The target is a dinitrogenase iron-molybdenum cofactor biosynthesis domain-containing protein from Methanobacteriaceae.

Target sequence: MKIAVASSDQINTDHFGRARGFAIYQWNGDEVEFIEYMENNINPEEKHQWQEGLNILGDCEVIIASQAGMKAKYGIKKANLKLVEDEGTIEEVLERFIKHEKFMSKL

Starting minibinder: MNILEFLKIIFKILMYISHKLLDLATNPDNKFSDEEYEYLREEYKEIQKFRKDNSDLIMFLVEEEEREEKEKKKKKKKQ

Predicted structure:
């Protein structure tokens, strides 16, 4: 499972549409491995910049961000991606995500 | 306090509750029965649903305020 965390400083979560990029992680069901940081090369004058971020994340299953605008939320849902809104460091939100997934799947 | 500020406070409270409930349910020192875990799971689901609905409303209201402010600035510049 690939997880994208919206982050500008690679330490804390950030807003999906305003983050400088996304920290990409692979979760094998046991451990989480950092893969890469993908910069979000968005022109600040363009209105549909959340779509460019979404296209970059094409093979991710989950997006973690502190916030997302309503159009981005609809786009994420239409792309069959799961949006997780959480605040904290990347490590904290990833740990909570794993706990959540195990708790909800009765693992 | 306006409604947007109130909803943002509620969102933070719900997030905190959701984090604490998850910690409670996943702490290996806690030995809940299967029925107690199912109760916790259902309560956690309701909190997550309320968080999501609250977050959507907040973002809707934020985007409404931004749109209204742009329209006011355009009208003032045409004067």
């Amino acid at each position: 499972m690939k997880i994208a965390v919206a982050s500008s400083d690679q330490i804390n979560t950030d807003h999906f549409g305003r983050a400088r990029g996304f920290a990409i992680y692979q979760w094998n069901g046991d451990e989480v491995e950092f893969i890469e940081y993908m910069e979000n090369n968005i022109n600040p004058e363009e209105k549909h910049q959340w779509q460019e971020g979404l296209n970059i994340l094409g093979d991710c299953e989950v997006i973690i961000a502190s916030q997302a605008g309503m159009k981005a939320k609809y786009g994420i849902k239409k792309a069959n991606l799961k949006l997780v809104e959480d605040e904290g460091t990347i490590e904290e939100v990833l740990e909570r995500f794993i706990k959540h997934e195990k708790f909800m799947s009765k693992l | 306090m306006n409604i947007l500020e109130f909803l943002k406070i509620i969102f933070k409270i719900l997030m905190y509750i959701s984090h604490k409930l998850l910690d409670l349910a996943t702490n290996p020192d806690n030995k809940f029965s299967d029925e107690e875990y199912e109760y916790l799971r259902e309560e956690y689901k309701e909190i997550q649903k309320f968080r999501k609905d609250n977050s959507d409303l907040i973002m809707f209201l934020v985007e409404e305020e931004e749109r209204e402010e742009k329209e006011k600035k355009k009208k003032k510049k045409k004067q």

All structures and binding changes here are computed predictions, with no measurement to confirm them.

Q: In K12R/N30Y, the binder changes first-helix Lys12, which forms a salt bridge with target Glu87, and loop residue Asn30, which has no lasting target contact. Is this candidate predicted to lose affinity?

A: Yes, a great deal. No reliable bound arrangement emerges. Arginine keeps the charge, so its shape may suit the bridge poorly, though Tyr30 could also be responsible.

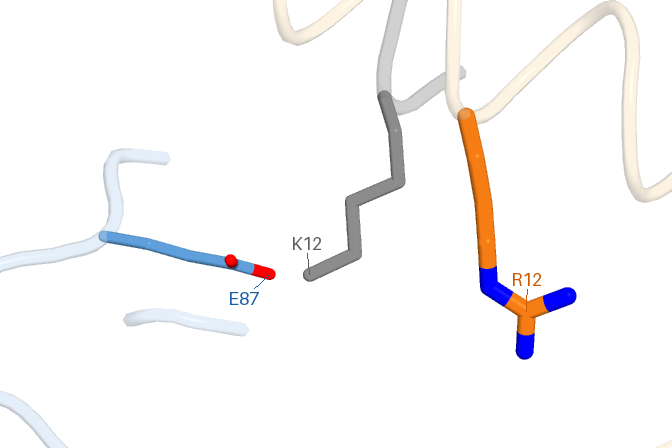
K12R beside target Glu87, with the old side chain gray, the new one orange and the target's residues blue. Dashes in these pictures mark polar contacts in a single prediction; the discussion ignores those that don't recur across predictions.

Q: Binder Thr26, in the first helix, rests against target Lys99, while Glu66, in the second, has no regular partner. Would T26Y/E66D be a gain or a loss for predicted binding?

A: A large loss. The binder's placement becomes uncertain, perhaps because a ring is too bulky at position 26.

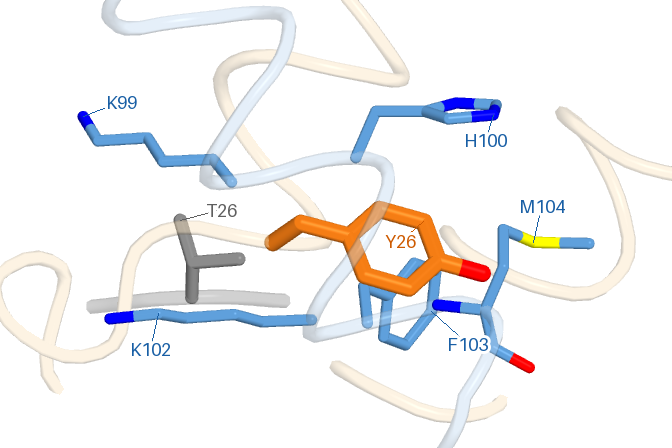
T26Y with target Lys99, His100 and Phe103.

Q: T26F/E38D alters the same threonine and the binder's second-helix Glu38, which pairs with target Lys106. Does it strengthen or weaken the modelled complex?

A: It weakens it greatly. The binder docks differently, with Phe26 against target Met70, Lys73 and Tyr74, and Asp38 without a steady partner. Both the ring and the shorter acid may disfavor the original fit.

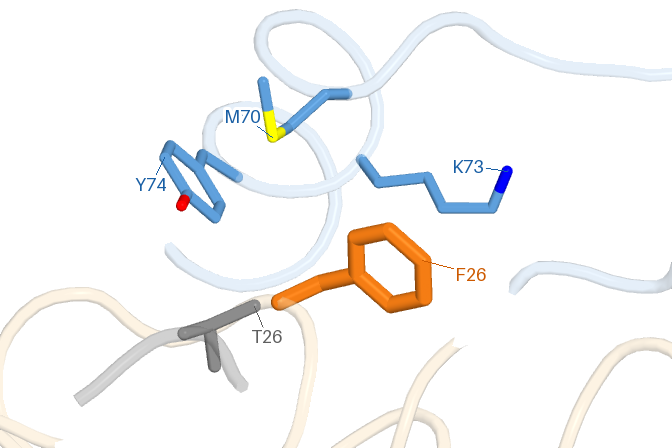
T26F with target Met70, Lys73 and Tyr74.

Q: The binder's first-helix Ala25 touches target Phe103. Its second-helix Tyr44 lies against target His100, Phe103 and Met104, hydrogen-bonding to the histidine. Is A25Y/Y44S expected to bind more tightly than the parent sequence, still the starting design?

A: No, far less tightly. The complex is poorly defined. Serine probably leaves a gap, and Tyr25 may crowd target Phe103.

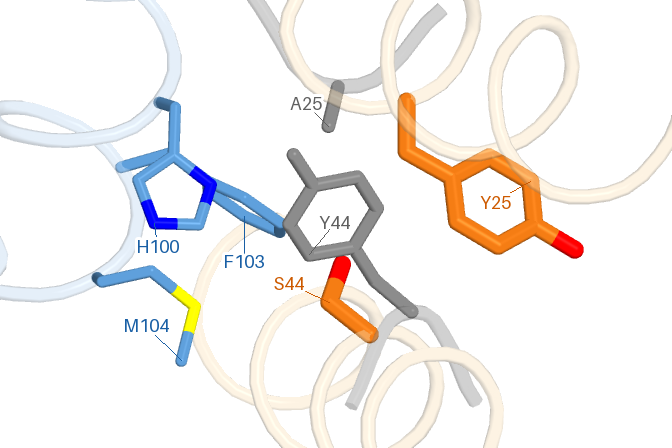
A25Y/Y44S with target His100, Phe103 and Met104.

Q: K12Y/A25F replaces the binder's lysine at target Glu87 and its alanine at target Phe103. Would predicted binding be better or worse?

A: Much worse, apparently. No dependable docking results. Tyrosine cannot form the salt bridge, and position 25 may lack room for a ring.

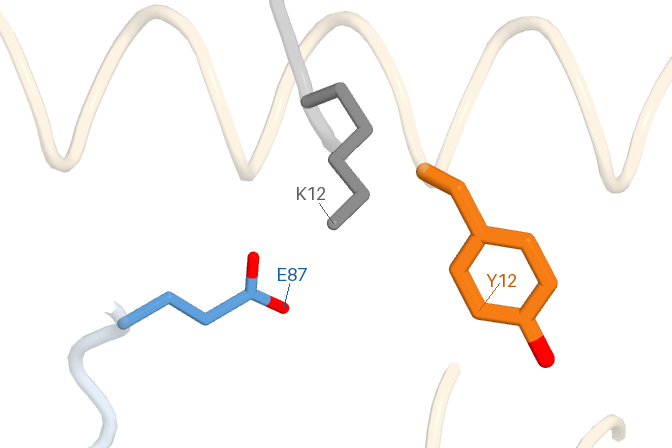
K12Y with target Glu87.

Q: A25L/M59D changes that alanine and the binder's second-helix Met59, which lies on target Ala68 and Met70. Does the candidate lose computed affinity?

A: Yes, heavily. Its contacts are uncertain. Extra bulk at 25 or a charge against a nonpolar patch could each explain the loss.

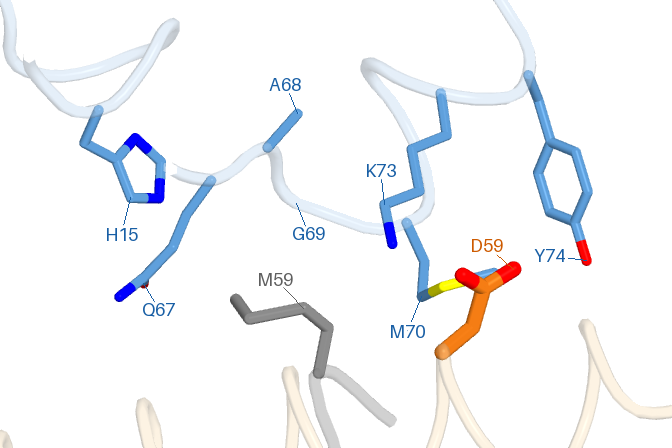
M59D with target Ala68, Met70 and Lys73.

Q: On the binder's second helix, Lys45 touches target Met104, while Glu63 leans on target Met70 and hydrogen-bonds to its backbone. Would K45L/E63L be a gain or a loss?

A: A large predicted loss. With no trustworthy structure, neither mutation can be singled out.

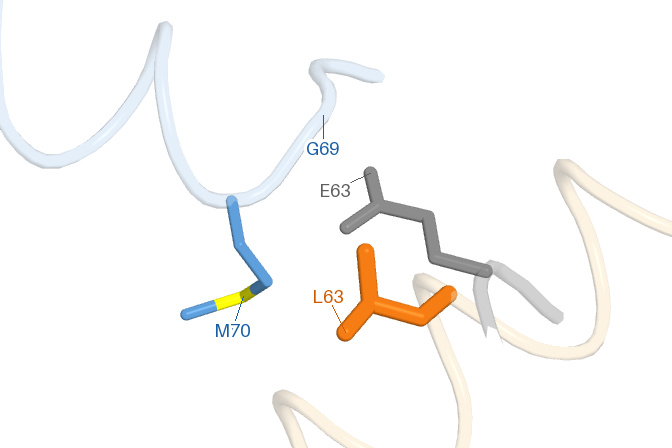
E63L with target Gly69 and Met70.

Q: Binder Asn2 sits in a loop without steady target contact, and first-helix Met15 lies against target Asp86 and Glu87. Does N2T/M15L strengthen or weaken the complex?

A: It is predicted to strengthen it, and both mutations enter the parent sequence. Thr2 remains unengaged, and Leu15 touches only target Glu87. The contacts do not explain the gain.

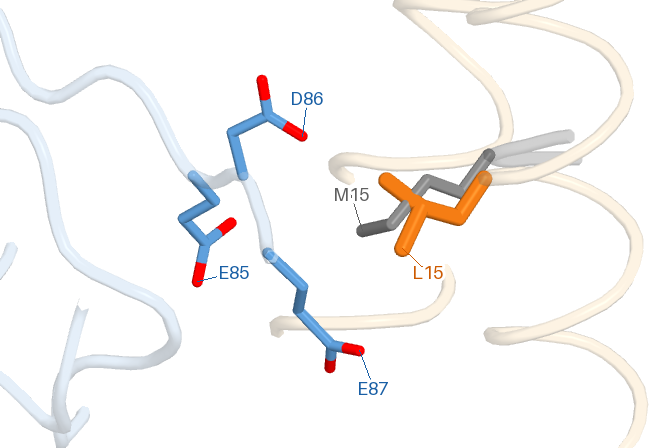
M15L with target Glu85, Asp86 and Glu87.

Q: The binder's first-helix Leu22 nestles among target Arg96, Lys99, His100 and Phe103, and its Glu66 now grazes target His48. Should L22F/E66A bind more tightly than the parent sequence?

A: No, predicted binding is far weaker. The binder finds no clear position, possibly because phenylalanine overfills the leucine's site.

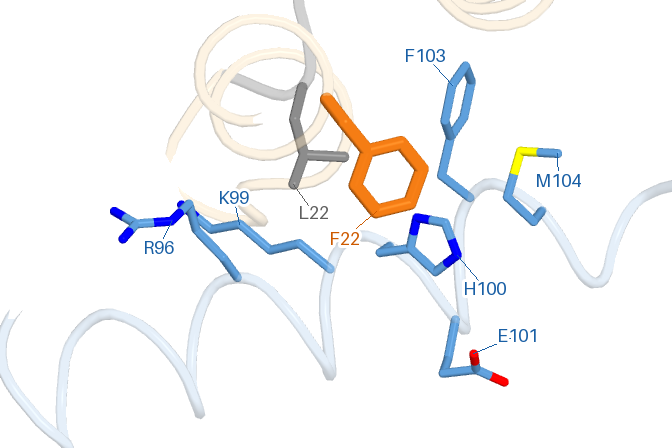
L22F with target Arg96, Lys99, His100 and Phe103.

Q: L22Q/R41F changes that leucine and the binder's second-helix Arg41, which touches target Phe103 and Leu107 and hydrogen-bonds to the Phe103 backbone. Would modelled binding be better or worse?

A: Far worse, it seems. The docking is unreliable. Glutamine may pack poorly in leucine's place, and phenylalanine cannot supply arginine's hydrogen bond.

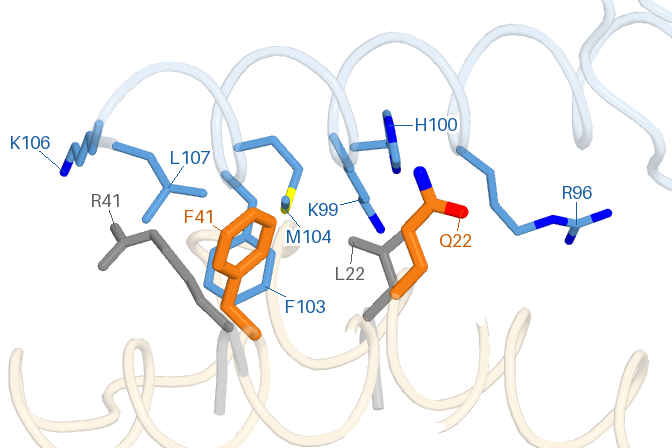
L22Q/R41F with target Arg96, His100, Phe103 and Leu107.

Q: The binder's second-helix Asp56 touches target Met70 and forms a salt bridge with target Lys73. Is D56E expected to lose affinity?

A: Yes, sharply, with no well-defined complex. The charge is unchanged, suggesting that length matters here.

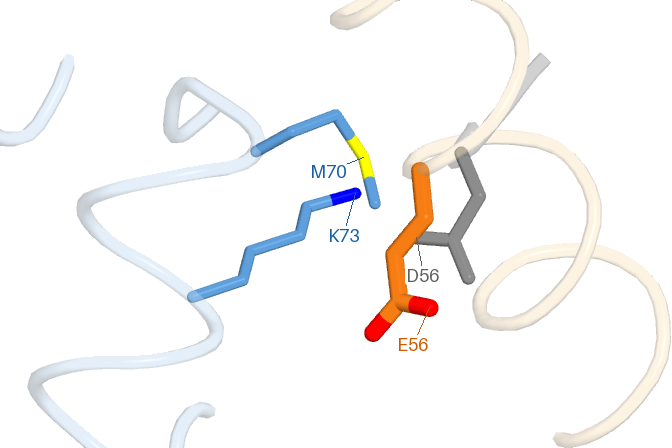
D56E with target Met70 and Lys73.

Q: R41F alone replaces the binder arginine bonded to the backbone of target Phe103. Would it be a gain or a loss?

A: A large computed loss, leaving the placement unresolved. This mutation is damaging even without L22Q, plausibly through the missing hydrogen bond.

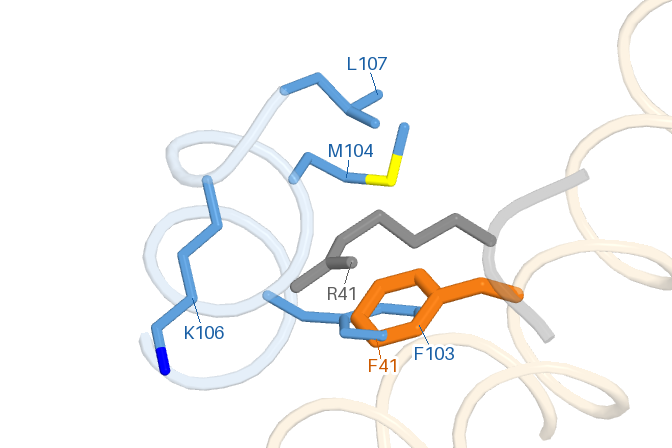
R41F with target Phe103, Met104, Lys106 and Leu107.

Q: Binder Met59 now covers target Ala68, Gly69 and Met70. Does M59A strengthen or weaken the predicted complex?

A: It weakens it severely. No convincing arrangement remains. Alanine probably gives up packing and offers nothing in return.

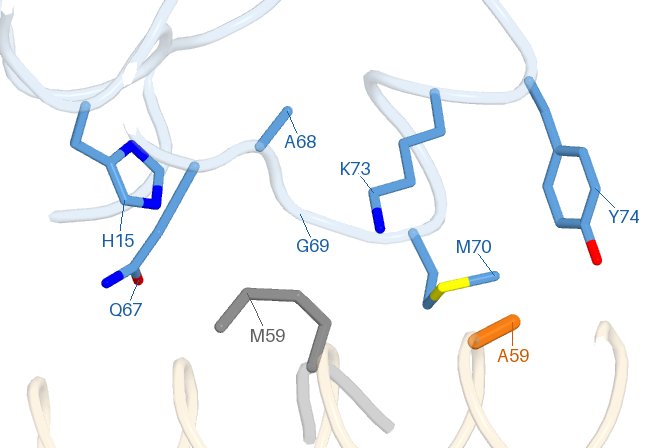
M59A with target Ala68, Gly69 and Met70.

Q: E63F replaces the binder glutamate that touches target Met70 and bonds to its backbone. Is this candidate predicted to bind more tightly than the parent sequence?

A: Yes, more tightly, and E63F is carried forward. Phe63 rests on target Met70 without the hydrogen bond. Binder Phe60 also meets that methionine, while binder Asp56 leaves it. A nonpolar cluster likely outweighs the lost bond. This hints that K45L hurt the earlier K45L/E63L candidate, although leucine at 63 need not behave like phenylalanine.

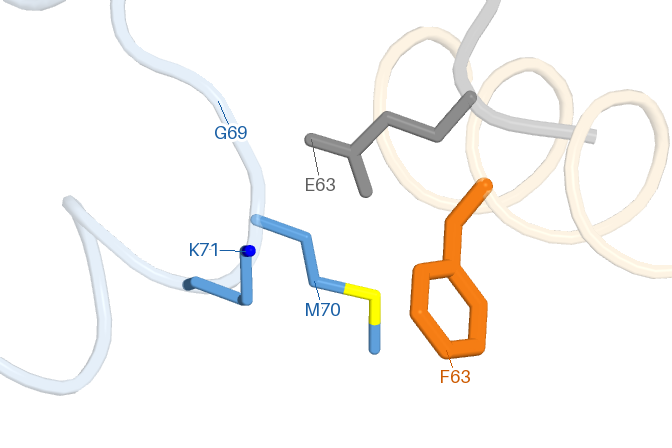
E63F with target Gly69, Met70 and Lys71.

Q: Binder Lys12 still pairs with target Glu87, and second-helix Tyr37 just brushes target Phe103. Would binding be better or worse after K12R/Y37E?

A: Much worse, by prediction, with uncertain contacts. Arginine again accompanies a loss, but its own effect is not isolated.

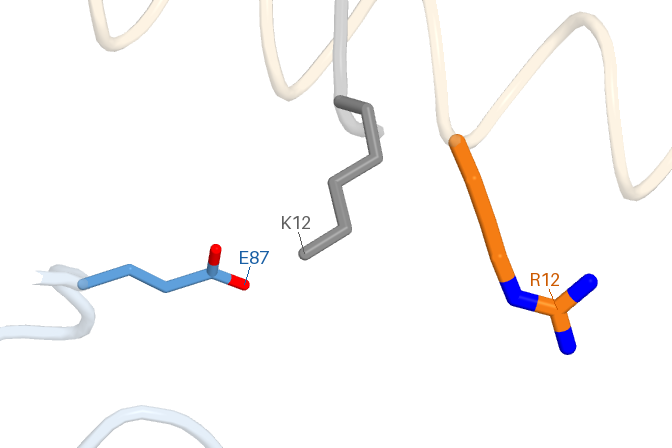
K12R with target Glu87.

Q: On the binder's second helix, Gln48 has no lasting partner, while Met59 covers target Ala68, Gly69 and Met70. Does Q48L/M59S lose affinity?

A: No, it gains predicted affinity, and both mutations join the parent sequence. Leu48 only skims target His100. Ser59 touches target Met70 and Lys73 and hydrogen-bonds to Lys73 and the Ala68 backbone. Elsewhere, binder Ser55 adds a backbone hydrogen bond with target Lys73, and binder Lys12 settles against target Glu87, though binder Asp56 nears the like charge of target Glu85. Serine's neutral hydroxyl may repay lost packing as alanine could not, but Leu48 or the presence of Phe63 may also matter.

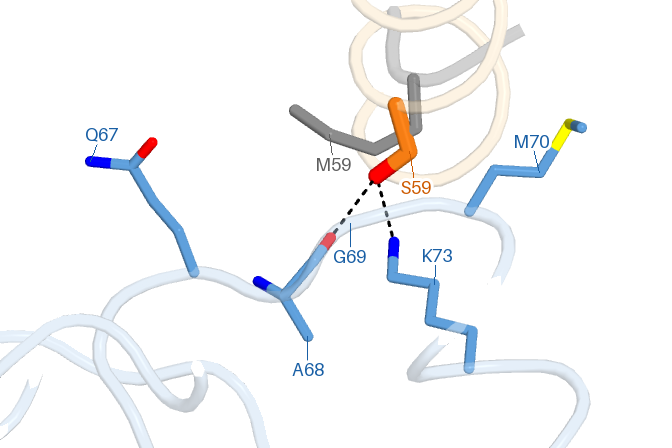
M59S with target Ala68, Met70 and Lys73.

Q: Y37E alone replaces the binder tyrosine at the edge of target Phe103. Would it be a gain or a loss?

A: A large predicted loss, so it is not kept. No reliable complex emerges. So slight a contact hardly explains this, though an acid may destabilize the binder's already acidic stretch of helix. Y37E could thus account for the K12R/Y37E result.

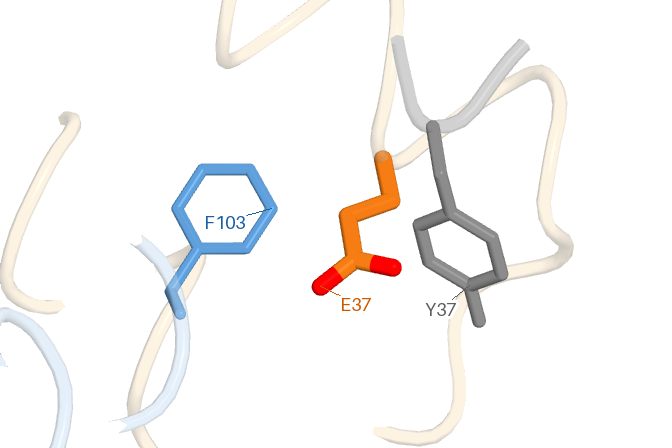
Y37E with target Phe103.

The best design carries N2T/M15L/Q48L/M59S/E63F. Its interface is modelled with confidence, and it is predicted to bind far better than the start.

Final sequence: MTILEFLKIIFKILLYISHKLLDLATNPDNKFSDEEYEYLREEYKEILKFRKDNSDLISFLVFEEEREEKEKKKKKKKQ

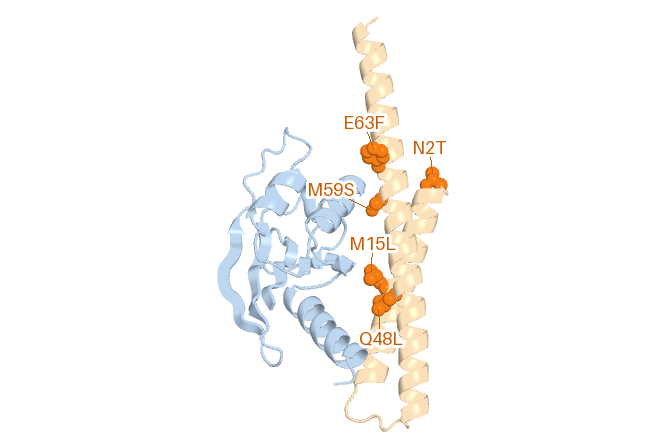
The final complex, with the target pale blue, the binder pale orange and the mutated side chains as orange spheres.

The predictions favor a binder that covers the target helix from Arg96 to Met104 with leucine at 22, small residues at 25 and 26, tyrosine at 44 and a hydrogen-bonding arginine at 41. Along target Glu85 to Glu87, the favored design places polar Lys12, His19, Arg51 and Ser55, together with nonpolar Leu15. Target Met70 appears to suit aromatic partners at binder positions 60 and 63, while target Lys73 suits short polar ones, Asp56 and Ser59.

The clearest changes to avoid are R41F, D56E, M59A and Y37E, each predicted to be very costly alone. Paired mutations also argue, less firmly, against added bulk at binder positions 22, 25 and 26, and against replacing Lys12, Tyr44 or Lys45.